Student: The target is the intracellular proteinase inhibitor BsuPI domain-containing protein, or one domain of it: MLCTPSTLQLTVTSRSATYPTGAQPVLGLSVTNSGSQACTQDVSGSKQVFSVYSASGARAWSTADCFPGTGTEVRTLQPAETVQYNIRWAGTTSRPGCAGERTTVPAGVYQVRAVLGSLSATPVRITFG

The starting design is a 93-residue minibinder: GKLVTKDEYIKLAKEGKVDDDDVEIDLSKMSKKEIEEIVKAAEEYNVKQIRAYNPKTGEAFGPNLDPKTPNKSKAVKQIAKDIKEYAKILKKQ

Predicted starting complex, target first:
Amino acid sequence: MLCTPSTLQLTVTSRSATYPTGAQPVLGLSVTNSGSQACTQDVSGSKQVFSVYSASGARAWSTADCFPGTGTEVRTLQPAETVQYNIRWAGTTSRPGCAGERTTVPAGVYQVRAVLGSLSATPVRITFG
Amino acid sequence: GKLVTKDEYIKLAKEGKVDDDDVEIDLSKMSKKEIEEIVKAAEEYNVKQIRAYNPKTGEAFGPNLDPKTPNKSKAVKQIAKDIKEYAKILKKQ
């Protein structure tokens, strides 16, 4: 049976809450079946998009800008089962089409967001500096 | 993220360290045969994700691959195909 949004918990993770400027954070997507029955979910890499937003609301970086995720994976998740997918961000900016120069993000507070297809994960806050 | 060779990857997969240590590989420098060896090791040792280093961006983001899916032999072939396609993308950038 397909997972439903009400039983599926998606959360953005980060290895640290704070980073020195110039660090390259390891970010992730945690997918949990919080329901009581096994369910099937498309967790394909091609459906995962990570983005980082500055405190002003501007998008500093996204996996969609340069090289989006690939691969096909449909999983049956048992009750309480969590799968974790990690990526490493260079800590630099990006723009659509991978245009322009990428620069180290300045010190400040950032929100990391992720989607799995049409599903949005609970974001996480990280701080540089 | 530590960038490793094919042989180092297989050793780390056998030790169960690939997922926990965020091990990275540069698929753009690997042959089709080497990619198949990596996928086979990931399947054999229950690696959940193959993280590919992108030399253009300096980031690591890879296909979500869980080689323990049902119908294992078909899944391994599809995973190898997907990773080879991703390697072609990395080589073209």

Where do they meet?

Tutor: The binder's second strand lies along the target strand that carries Y85 to R88. Nearby are the target's W61, C66 and F67, and its arginines R15, R75 and R102. The structures are computed, and each mutation's effect is inferred from them rather than measured. Each design is compared with the template, the best so far.

Student: Binder E59 hydrogen-bonds to target W61 and the A90 backbone, packs against W61 and R88 to A90, and forms a salt bridge with R102. How does E59N stack up against the starting template?

Tutor: Far behind in predicted binding. Asparagine still reaches W61 and the A90 backbone, but loses the salt bridge and most of the packing, probably because it is shorter and neutral.

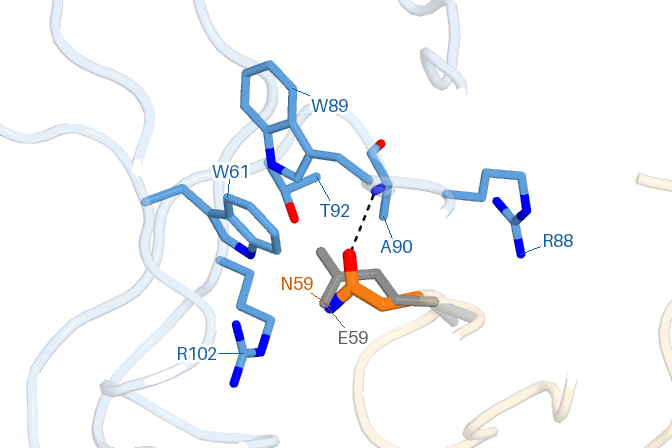
E59N near target W61, A90 and R102, with the old side chain gray, the new one orange and target residues blue. Throughout, dashed lines are the polar contacts of just the one model drawn; the text counts only contacts that most of the models share.

Student: Binder T57, in a loop, rests against target C66. Should we expect T57N to improve things?

Tutor: No, expect a steep decline. The pose shifts, and asparagine only grazes target C66, F67, A90 and R102. Threonine's methyl group may suit this spot better than a polar amide.

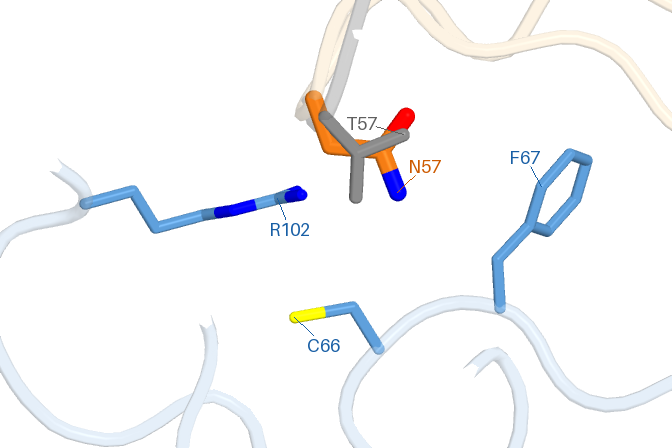
T57N near target C66, F67 and R102.

Student: Binder E24 packs against target R88 and pairs with its charge, while E59 bridges to R102. What is the expected effect of E24M with E59D?

Tutor: Weaker predicted binding. M24 keeps the packing without the salt bridge, and D59 keeps its bridge but leaves R88 and A90 less covered. The pose moves, and binder G58 loses its hydrogen bond to R88. Either mutation could be responsible.

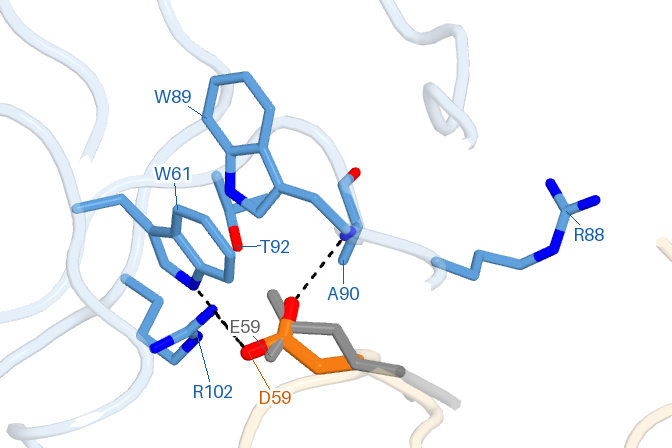
E59D near target W61, R88 and R102.

Student: E59 also lies against target W61 and W89, both aromatic. Any binding penalty from E59F?

Tutor: Yes, a heavy predicted penalty, with no reliable pose. A ring can replace neither the hydrogen bonds nor the charge, which may explain it.

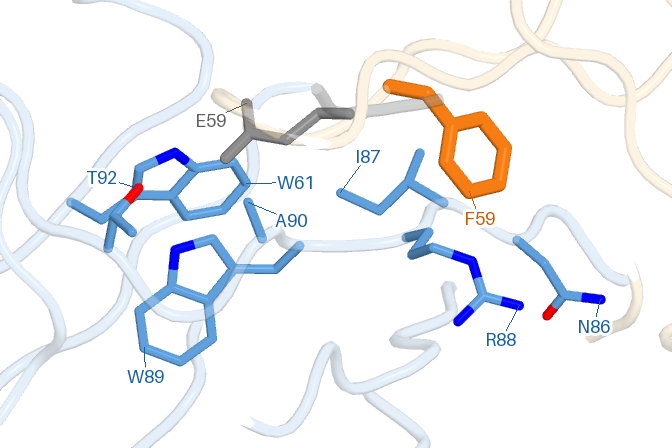
E59F near target W61, R88 and W89.

Student: Binder P63, in the second strand, only brushes target T70. How does P63V compare?

Tutor: It is predicted to come out ahead, and becomes the template. Valine makes no lasting target contact, but neighboring binder G62 gains a backbone hydrogen bond with target N86. Valine favors strands, so replacing proline probably helps the two strands pair, despite contacts lost at binder Q49 and F61.

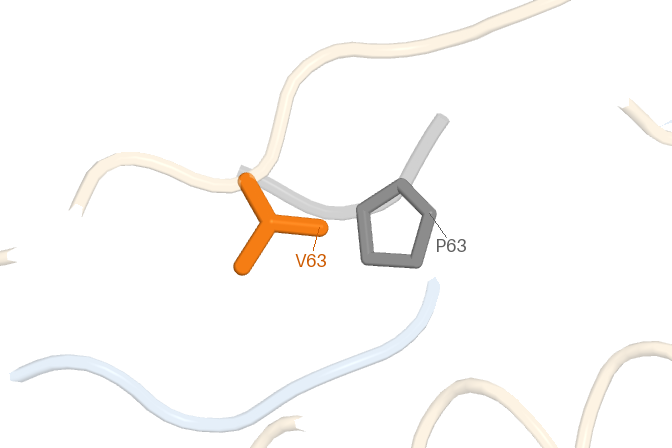
P63V, with the old binder laid onto the new pose and no target residue close enough to draw.

Student: Binder D66, in a loop, packs against target R75 and forms a salt bridge with it. Would D66S be an improvement?

Tutor: No, expect a large decline. Serine hydrogen-bonds to R75, but the pose shifts, and binder N64 and D82 lose bonds to target Q84 and T70. The charge pair may have steadied this end.

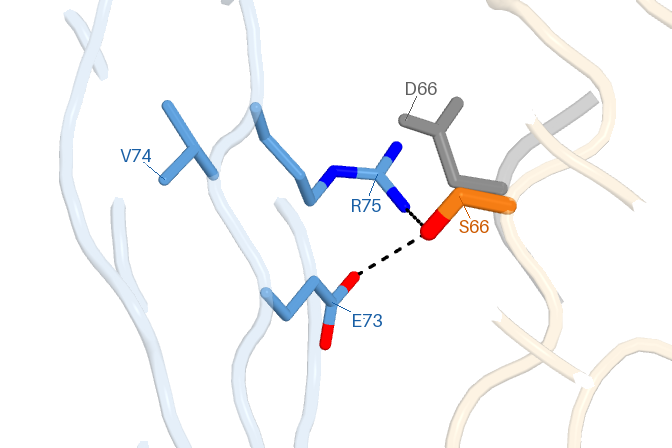
D66S near target E73 and R75.

Student: Binder D22, in another loop, has a salt bridge with target R15. What should D22W do?

Tutor: It is expected to enhance binding, and is carried forward. Tryptophan spreads across target R15, V26, N86, I87 and R88. Covering hydrophobic groups and arginine stems is probably worth more than an exposed charge pair. Binder K68 also gains a salt bridge to target E81.

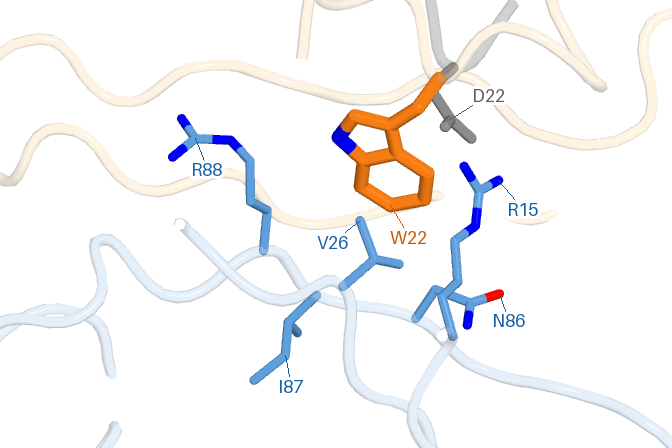
D22W near target R15, V26, N86, I87 and R88.

Student: Binder A60 pairs backbone to backbone with target R88. Is there a cost to A60Y?

Tutor: Yes, a severe predicted one, and no dependable pose emerges. There may be no room for a ring where the strands meet.

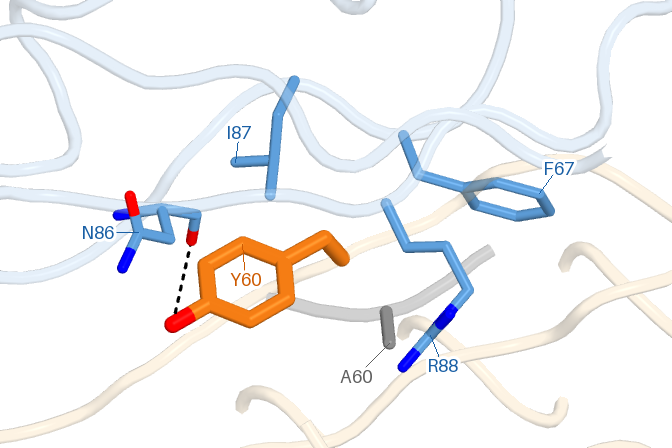
A60Y near target F67, I87 and R88.

Student: Binder Y53, in the first strand, hardly reaches target R88. Where does Y53R stand?

Tutor: Far behind in the prediction, without a trustworthy pose. So faint a contact doesn't explain that. Arginine might repel R88, or tyrosine might support the binder's own fold.

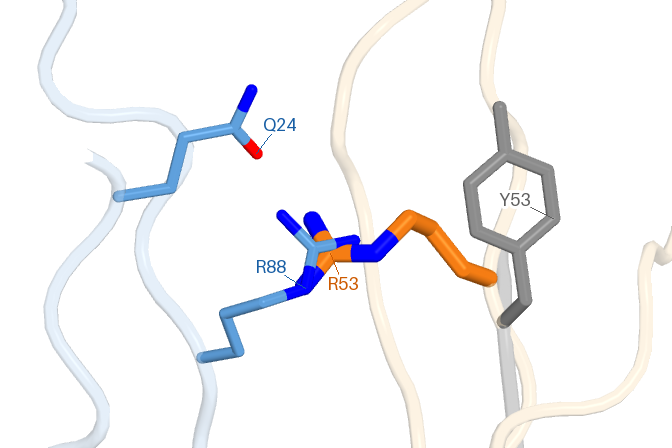
Y53R near target Q24 and R88, laid onto the earlier design's pose.

Student: Binder W22 covers the patch around target V26, and helical Y86 packs on target C66 and hydrogen-bonds to its backbone. Should W22F with Y86L help?

Tutor: No, expect a decline. F22 touches the same five residues as tryptophan, while L86 leaves C66 and only skims target T70. That makes the lost tyrosine a suspect, but the two effects aren't separated.

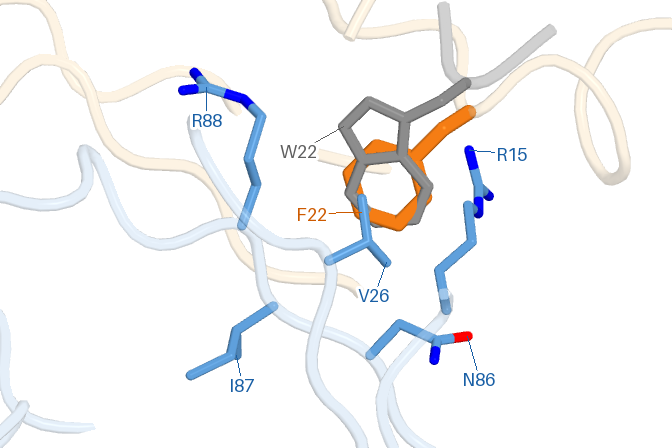
W22F near target R15, V26 and R88.

Student: Binder K68 has that salt bridge to target E81. What is the expected effect of K68D?

Tutor: Essentially none on predicted binding, so the template stays. Aspartate makes no steady contact, suggesting that this loop's bridge contributes little.

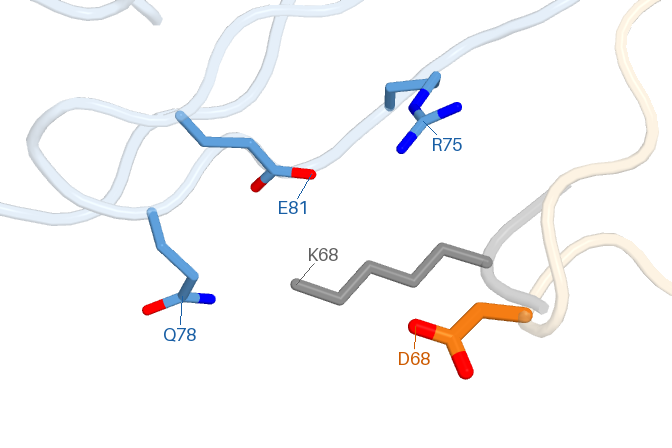
K68D near target R75, Q78 and E81.

Student: E59 still packs around target W89 and bridges to R102. Any penalty from E59L?

Tutor: Yes, a large predicted penalty, with no settled pose. Leucine offers only nonpolar surface, which apparently cannot replace glutamate's polar contacts.

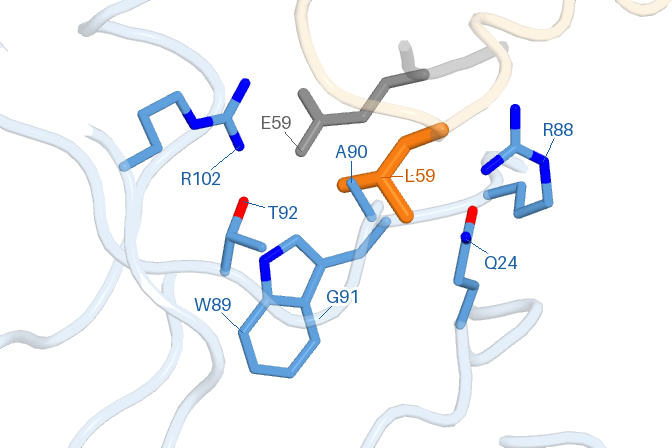
E59L near target R88, W89 and R102, laid onto the earlier design's pose.

Student: Binder A52 has no steady target contact, and D66 pairs with target R75. How does A52E with D66Q stack up?

Tutor: Behind the template in predicted binding. E52 finds no partner, and Q66 trades the salt bridge for a hydrogen bond to target E73. Losing that charge fits the D66S result, though E52 could also disturb the binder's first strand.

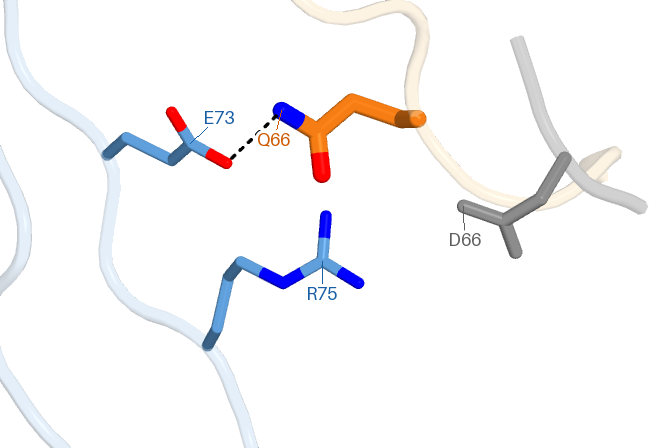
D66Q near target E73 and R75, with the old binder laid onto the new pose.

Student: Binder W22 and E24 both lie against target R88. Should we expect a gain from W22Q with E24Q?

Tutor: No, expect a sharp drop, and the pose becomes uncertain. The ring and the charge beside R88 disappear together, so neither can take the blame alone.

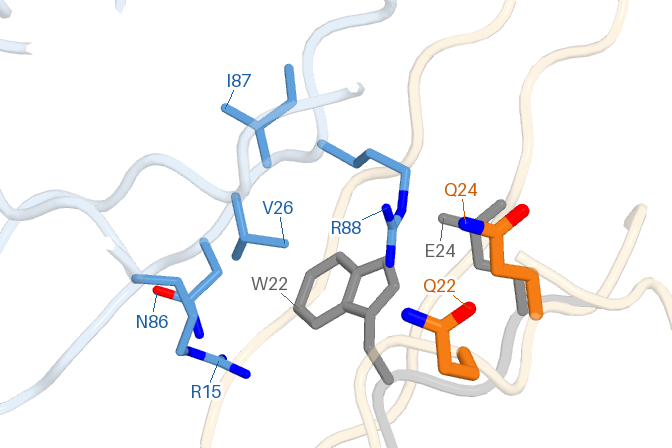
W22Q and E24Q near target R15, V26 and R88.

Student: What about W22L alone, where tryptophan spans target R15, V26 and N86 to R88?

Tutor: It is expected to diminish binding. Leucine packs only against R15, so being hydrophobic seems insufficient without the ring's breadth.

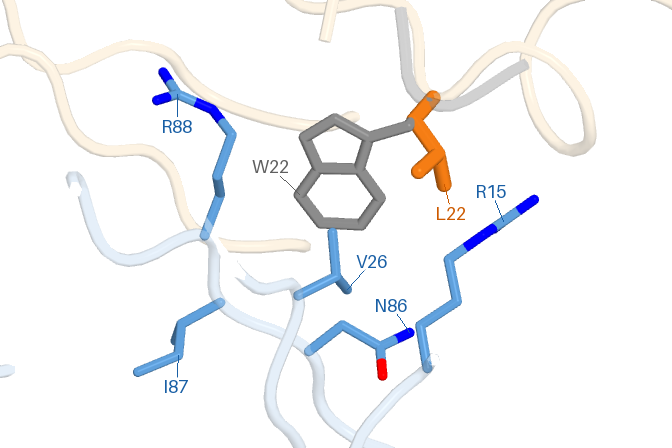
W22L near target R15, V26 and R88.

Student: Does W22N, on that same patch, carry a penalty?

Tutor: Yes, a predicted one. Asparagine just skims target R15 and V26, and is probably too small and polar to cover them.

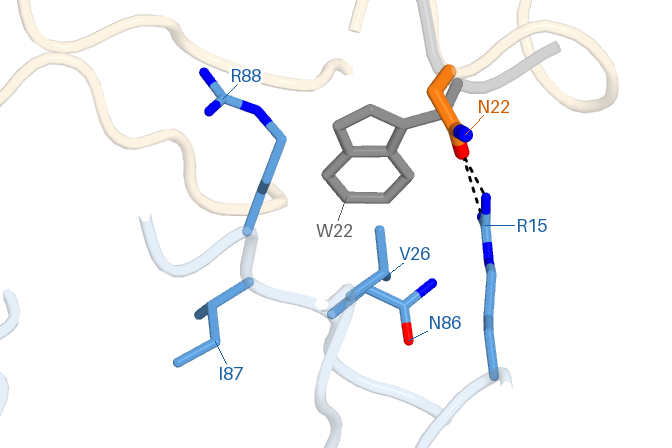
W22N near target R15, V26 and N86.

Student: And how does W22S compare with the tryptophan there?

Tutor: It falls behind in the prediction. Serine holds no target contact. Binder D21 steps in to reach target R15 and V26, but apparently cannot make up for the ring.

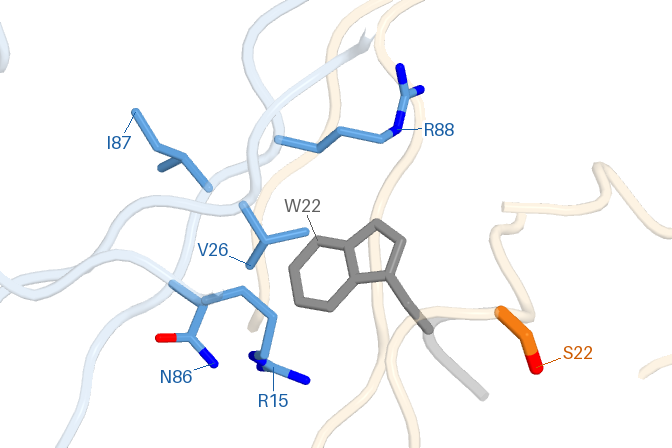
W22S near target R15, V26 and I87.

Student: Binder E59 bridges to target R102, and A60 pairs with the R88 backbone. Would E59D with A60S improve the binder?

Tutor: No, expect a major decline, with no convincing pose. Shortening the acid while adding a hydroxyl next door may upset the strand pairing, but their shares are unknown.

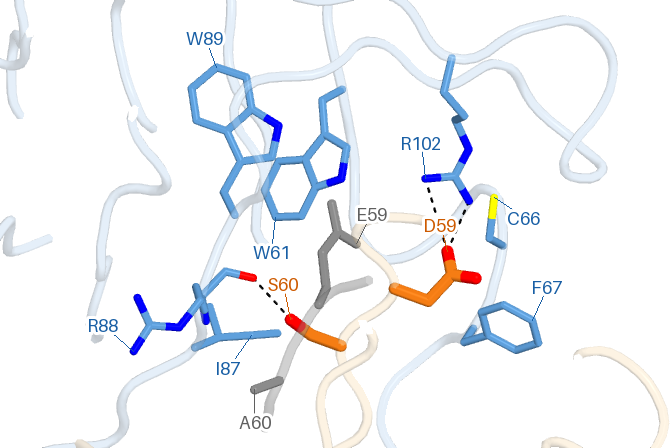
E59D and A60S near target W61, R88 and R102.

Student: Binder Q49 hydrogen-bonds to target N86, and F61 packs against target F67 and I87. What is the expected effect of Q49S with F61R?

Tutor: Stronger predicted binding, making this the template. S49 lets go of the target, while R61 keeps the packing and adds a hydrogen bond to the F67 backbone. The pose shifts, bringing binder G62, V63 and N64 into new contacts with target N86, Y85 and Q84, though E59 loses its bond to target W61. Longer strand pairing may explain the gain, but neither mutation is tested alone.

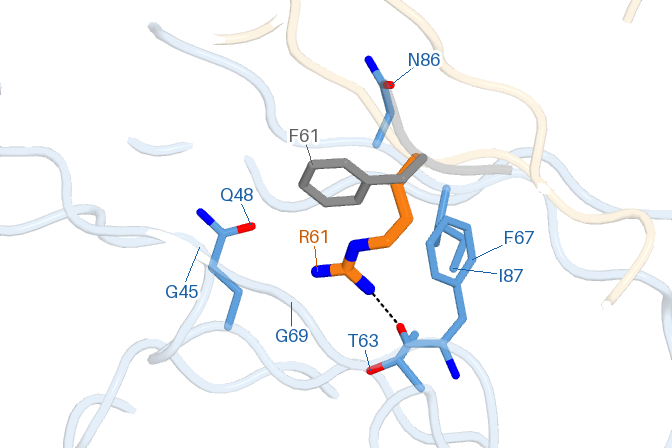
F61R near target F67, G69 and I87.

Student: Which design is best overall?

Tutor: That last one, carrying D22W, Q49S, F61R and P63V. It is predicted to bind far better than the start, with a confidently modelled interface.

Its sequence is: GKLVTKDEYIKLAKEGKVDDDWVEIDLSKMSKKEIEEIVKAAEEYNVKSIRAYNPKTGEARGVNLDPKTPNKSKAVKQIAKDIKEYAKILKKQ

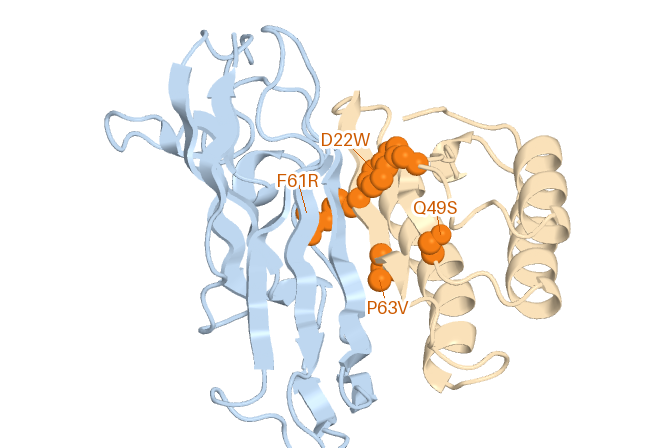
The final complex, with the target pale blue, the binder pale orange and the mutated side chains as orange spheres.

Student: So what does this target want from a binder?

Tutor: The predictions favor a binder strand, G58 to N64, paired along target Q84 to R88. Keep alanine at 60, and prefer valine to proline at 63. Glutamate at 59 has the reach and charge for target R102, and every design replacing it does worse. At 22, tryptophan covers target V26 and N86 to R88, and beats leucine or small polar residues.

Around that core, the predictions favor threonine at 57, tyrosine at 53 and aspartate at 66, although D66 finally contacts target E81 and T82 instead of R75. Arginine at 61 with serine at 49 is supported only as a pair, and keeping E24 and Y86 rests on double mutations too. Position 68 tolerates a charge reversal. Avoid neutral side chains at 59, bulk at 60 and arginine at 53.